Client: My target is an RTX toxin-activating lysine-acyltransferase from Methylobacteriaceae, possibly just one domain of it.

Target sequence: MSDHASPHAVPDGSEKTIATVFGEIVWLMSRSSAHRSIPVGDLEHLVMAPILLRQIRVFYDGDQPAAAVLYARVSEAVAARLEAGATTAELSLDDWHSGDTVRVMQVIAPLGGAEIYAHETLAVLGDAPAPH

Starting minibinder: MTYEELLKELIDFKEAFARFERKFREFAKKGKATEEEYKNFEELREVKDMMVELMEKRLEELKNQ

The predicted pose of the binder on its target:
């Protein structure tokens, strides 16, 4: 538990500017074979909403970004829409933080290991109280 | 990268940000945007402005080649 393990823990994402976070995420996308062909026009629905909401987790190897996880916090209704095949282009900003159920929306992991980063992110968010 | 390719990237980026701005305005009109979210949106606008400026400068360089 982050509350038990580290009273010294830095709050998630609070020390980085939005500009820094945006730059790191786009740089990771450019190095990822799964993401480098994504048109710039798709950034609107893939990254801007979670960045604005600070619903992101960036992982580092030393000082270099290594991976990023972008997540939504959704209601049961929005979760059902996503399971039924709704795309990120169809989500409003309300939808991205509509409830308490965490959904991983993108994992950008140029060197592989996406499932590990997703699982670590879900573990951290499940150990911490949901923001209210 | 050619002049034409960069021009398309610039247009696409500006349109993507315009779509995001409309989503934010709709969200804010509902009274749901916090002070932090307004600040974060303004920071994203500053990023967009810097990237547009860089792409415009590069377009001018390519025009002079």

How does it sit?

Consultant: All structures and binding changes here are predictions, not measurements. Two binder helices lie against the target. On the first, F17, F20, F24 and F27 cover a hydrophobic patch including target M48, L52 and L93. On the second, N40, L44, V47 and M51 run from target L52 across I18 to F22. Salt bridges reach target E44, R54 and D94. Each variant is built on, and compared with, the best design so far, the template.

Client: How would you characterise the impact of F41Y on the bound state?

Consultant: Its predicted stability is essentially unaltered. Either ring on the second helix rests against target L52, and the added hydroxyl finds no partner. We keep F41.

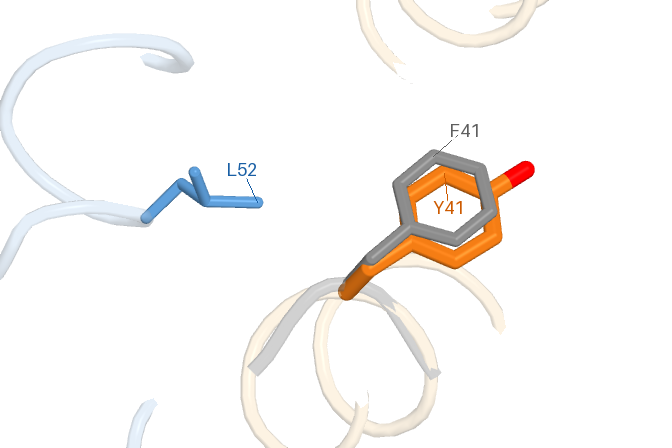
F41Y beside target L52, with the old side chain gray, the new one orange and target residues blue. The close-ups each come from a single predicted structure, whose polar contacts are dashed; the description keeps to bonds found in a majority of the models.

Client: Tell me whether the E9A+A16G variant gains or loses affinity.

Consultant: It gains a great deal of predicted affinity and becomes the template. Both changes are on the first helix. Position 9 only grazes target V40 either way. A16 pressed against target G41, whereas glycine just brushes G41 and E44. Losing the methyl may let the helix settle better, but this pair alone cannot assign the credit.

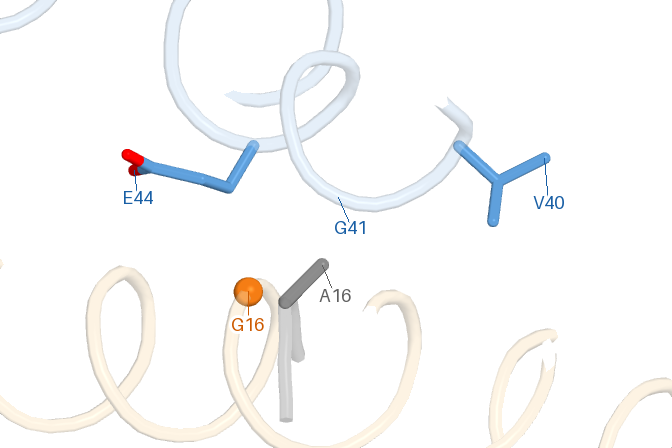
A16G with target V40, G41 and E44.

Client: Is it true that R19K would leave binding unaffected?

Consultant: Yes, essentially, in the prediction. Arginine hydrogen-bonds to the target's G41 backbone and forms a salt bridge with its E44, while lysine scarcely reaches E44. Those links appear dispensable, though R19 stays.

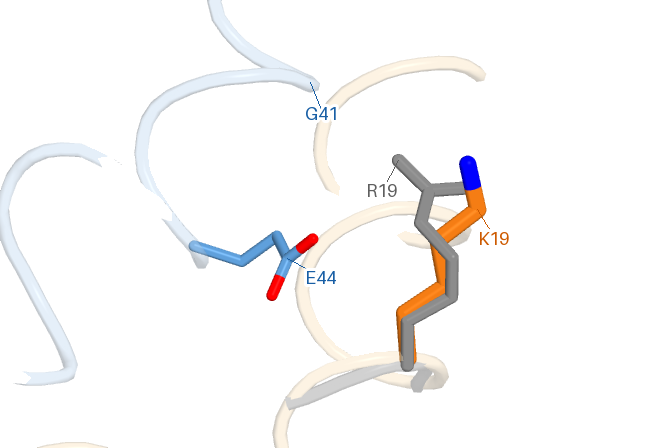
R19K with target G41 and E44.

Client: What does F13L do to the bound state?

Consultant: It is predicted to stabilise it, so L13 joins the template. Phenylalanine touched target V40 and M48; leucine keeps only V40, while binder F20 picks up target E44. A smaller hydrophobic side chain may let the first helix seat more comfortably.

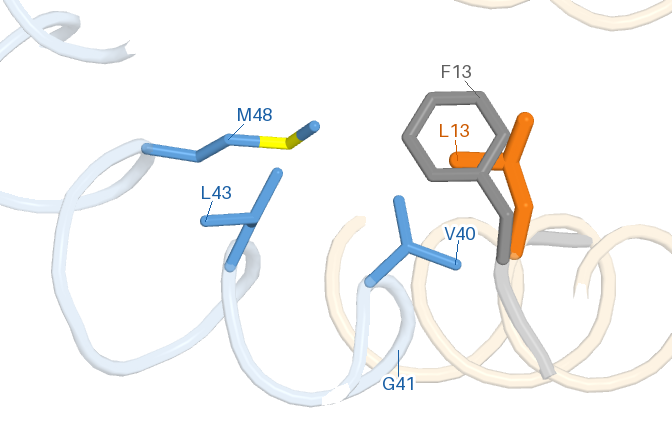
F13L with target V40, G41, L43 and M48.

Client: Does L44N gain or lose affinity?

Consultant: It loses heavily in predicted affinity, and no reliable bound arrangement emerges. Leucine on the second helix nestles among target I18, M48 and L52. A polar amide there would probably shed water without finding replacement hydrogen bonds. L44 stays.

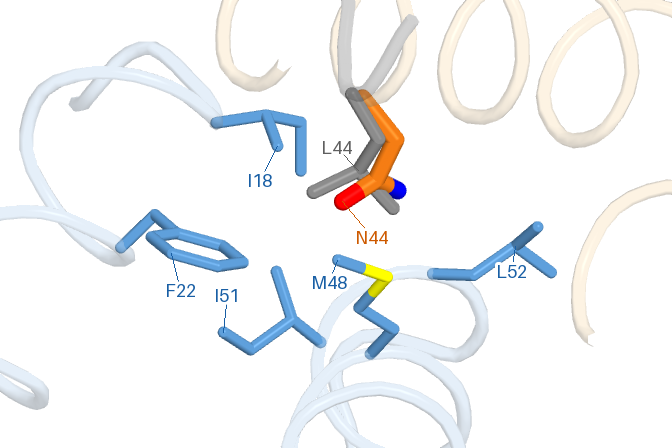
L44N with target I18, F22, M48, I51 and L52.

Client: Would F27L leave binding unaffected?

Consultant: No, predicted binding drops, so we retain F27. Its ring spans target L93, D94 and H97, whereas leucine misses H97. Other binder residues gain contacts with target L53 and L93, but apparently cannot make up for the broad aromatic face.

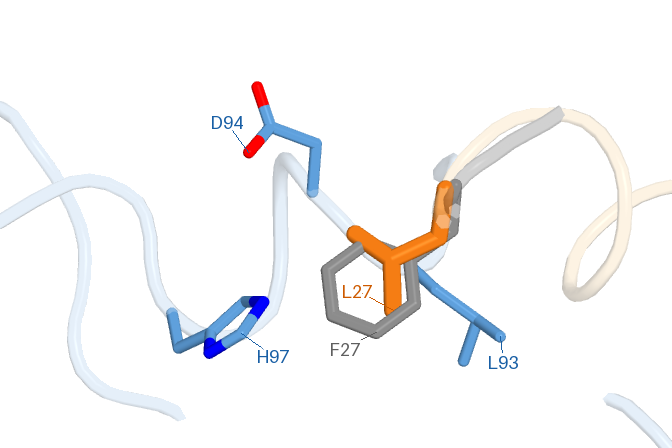
F27L with target L93, D94 and H97.

Client: How would you characterise G16A?

Consultant: The modelled complex is destabilised, and glycine stays. The restored methyl meets target G41, while binder F17 and L44 both lose target M48. Alanine usually suits helices better, but here it may wedge the surfaces apart. This reversal supports a role for G16 in the earlier gain, leaving the share of E9A unknown.

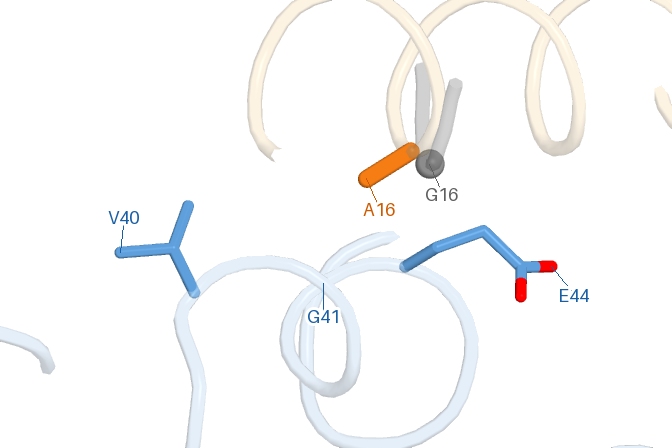
G16A with target V40, G41 and E44.

Client: Tell me whether R19W+L44S gains or loses affinity.

Consultant: Predicted affinity falls sharply, with no dependable placement, and neither change is kept. Tryptophan replaces the arginine linked to target G41 and E44, and small, polar serine replaces the leucine against target I18, M48 and L52. Given L44N, serine could be enough to explain it, but tryptophan's effect is not separable.

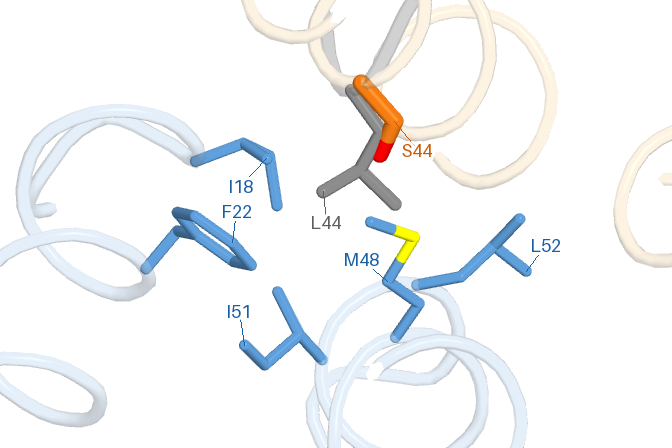
L44S, with the variant laid onto the template's pose, beside target I18, F22, M48, I51 and L52.

Client: Is it true that F20H would make no difference?

Consultant: No, binding is expected to weaken. F20 lies across target E44, M48, A49 and L52, and histidine holds only M48 and L52. Its smaller, more polar ring probably suits this largely hydrophobic surface less well. F20 remains.

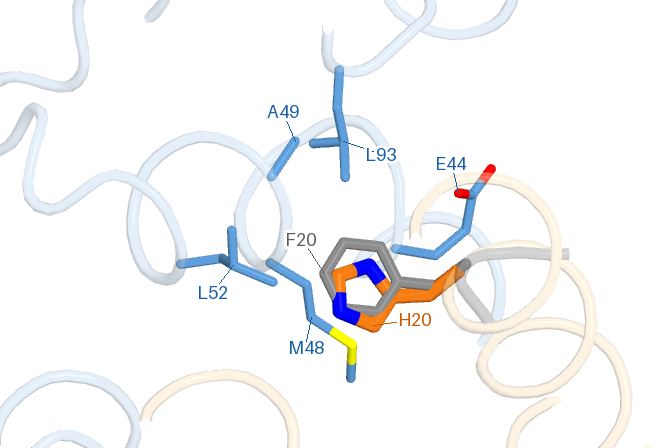
F20H with target E44, M48, A49, L52 and L93.

Client: What is the impact of E37T on the bound state?

Consultant: The computed complex is stabilised, and T37 enters the template. Glutamate on the second helix lay against target L52; threonine only skims L52 and L53. Binder F20 and K23 gain target L93, and F27 trades target H97 for L53. Removing a charge from beside two leucines plausibly helps.

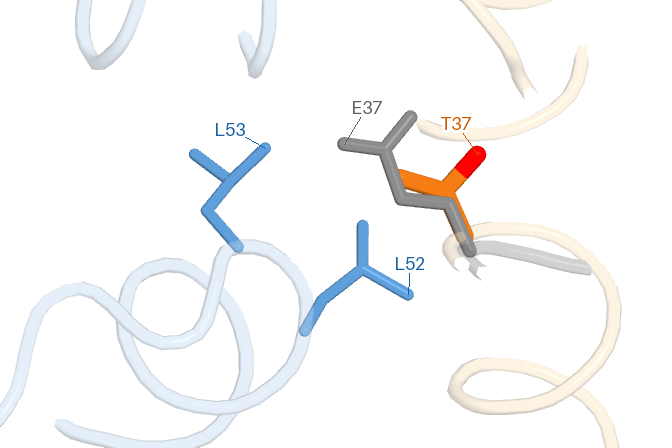
E37T with target L52 and L53.

Client: Does T37I gain or lose affinity?

Consultant: Neither; predicted affinity is about the same, so T37 stays. Isoleucine makes firmer contact with target L52, but binder F27 loses target L53. Shedding the glutamate seems to matter more here than adding hydrophobic bulk.

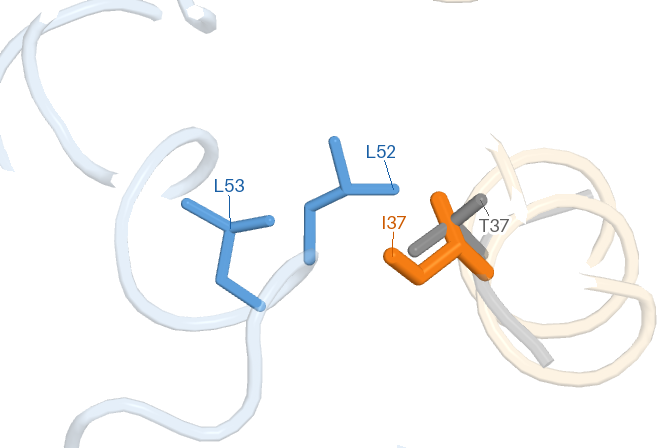
T37I with target L52 and L53.

Client: Would E36Q leave binding unaffected?

Consultant: Yes, by the prediction, and E36 is retained. Its starting salt bridge to target R54 is only a glancing contact in this template, so little is at stake when glutamine makes no lasting contact.

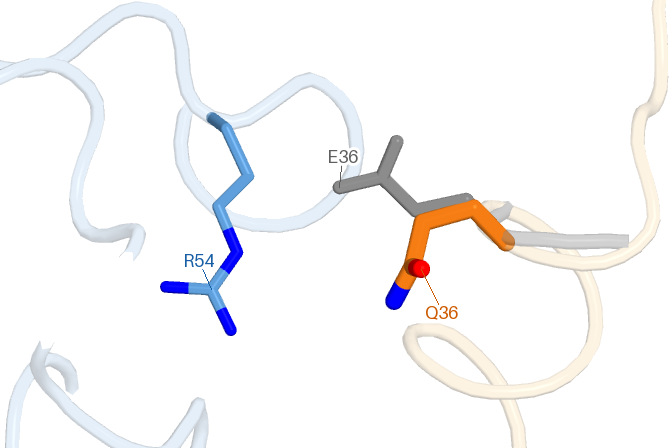
E36Q with target R54.

Client: How does K32N affect the bound state?

Consultant: The modelled stability hardly moves. From the binder's loop, lysine forms a salt bridge with target D94 and a hydrogen bond to the H97 backbone. Asparagine hydrogen-bonds to D94 alone, suggesting that a neutral polar partner suffices. We keep K32.

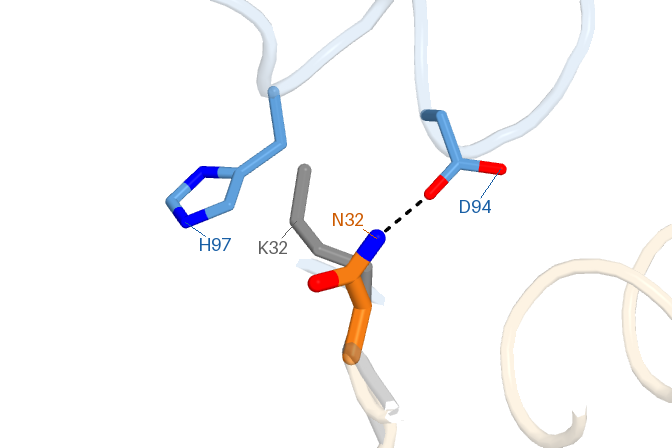
K32N with target D94 and H97.

Client: Tell me whether K23Q+N40D gains or loses affinity.

Consultant: It suffers a large predicted loss and is set aside. Q23 gives up lysine's salt bridge to target E44, instead touching target S92 and bonding to the L93 backbone. D40 keeps target I18 and gains a salt bridge to R54, but loses asparagine's packing and backbone hydrogen bond with L52. Aspartate cannot donate that bond. Either change, or both, could be responsible.

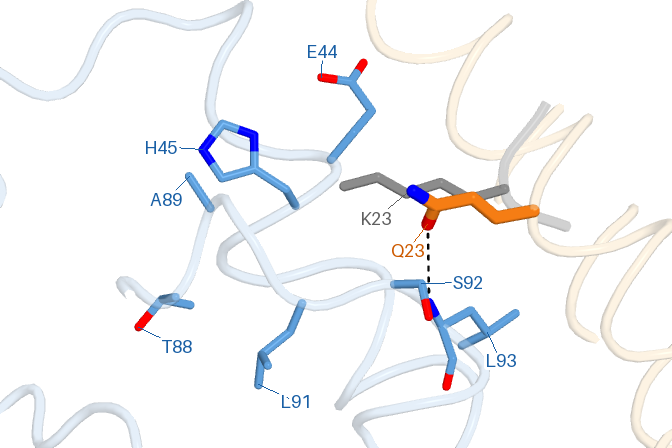
K23Q with target E44, H45, T88, A89, L91, S92 and L93.

Client: Is it true that F20M+K32Y would leave binding as it is?

Consultant: No, predicted binding drops steeply, with no credible docking, so the template stands. Flexible methionine replaces the ring covering target E44, M48, A49, L52 and L93, and tyrosine removes the salt bridge to target D94. The single changes make position 20 the likelier cause, though bulky tyrosine could also interfere.

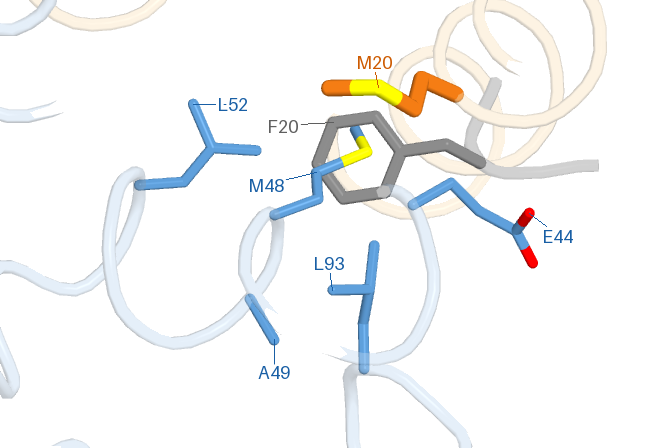
F20M with target E44, M48, A49, L52 and L93.

Client: How would you characterise F17E+K23I?

Consultant: The bound state is predicted to be greatly destabilised, and its geometry becomes uncertain. Glutamate puts a charge where F17 met target M48, and isoleucine cannot make lysine's salt bridge with target E44. Both are plausible penalties, neither is isolated, and neither is adopted.

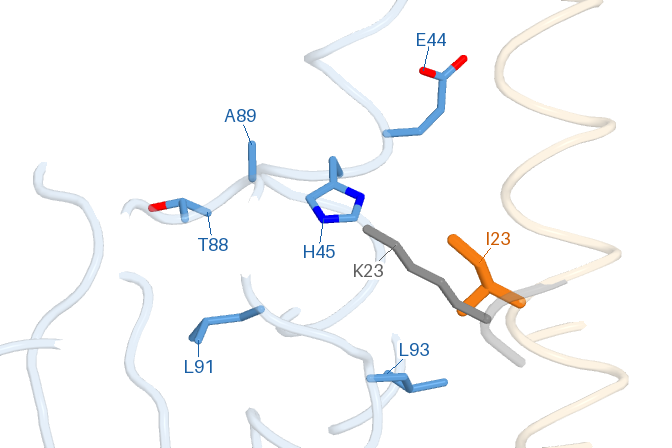
K23I with target E44, H45, T88, A89, L91 and L93.

Client: Which design comes out best overall?

Consultant: The one carrying E9A+F13L+A16G+E37T. It is predicted to bind far better than the start, with a confidently modelled interface.

Final sequence: MTYEELLKALIDLKEGFARFERKFREFAKKGKATEETYKNFEELREVKDMMVELMEKRLEELKNQ

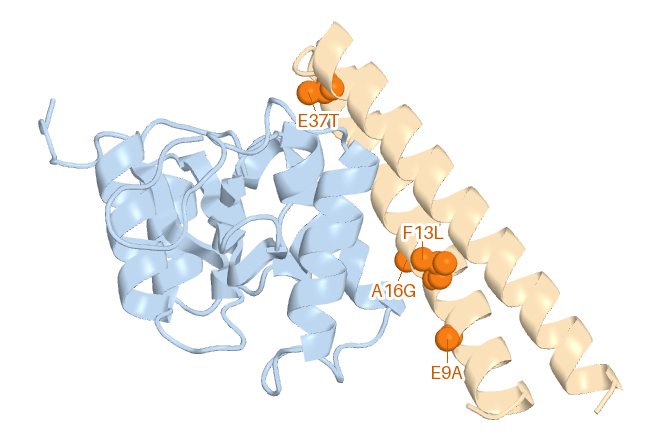
The final complex, target pale blue and binder pale orange, with side chains that differ from the start as orange spheres.

Client: What does this target want from a binder?

Consultant: The predictions favor hydrophobic cover over target I18, M48, L52 and L93, with leucine at binder position 44 and phenylalanine at 20 and 27. Binder F17, F24, V47 and M51 extend that cover, though none is changed alone. Near target V40 and G41 they favor less bulk: leucine at binder 13 and glycine at 16. At binder 37, uncharged threonine or isoleucine serves.

Binder K23 and N40 are worth keeping for their links to target E44 and the L52 backbone, although that evidence comes from paired changes. Positions 19, 32, 36 and 41 tolerate the mild substitutions tried. The predictions argue against polar residues at 20 or 44, leucine in place of the ring at 27, glutamate at 37, and even a methyl at 16.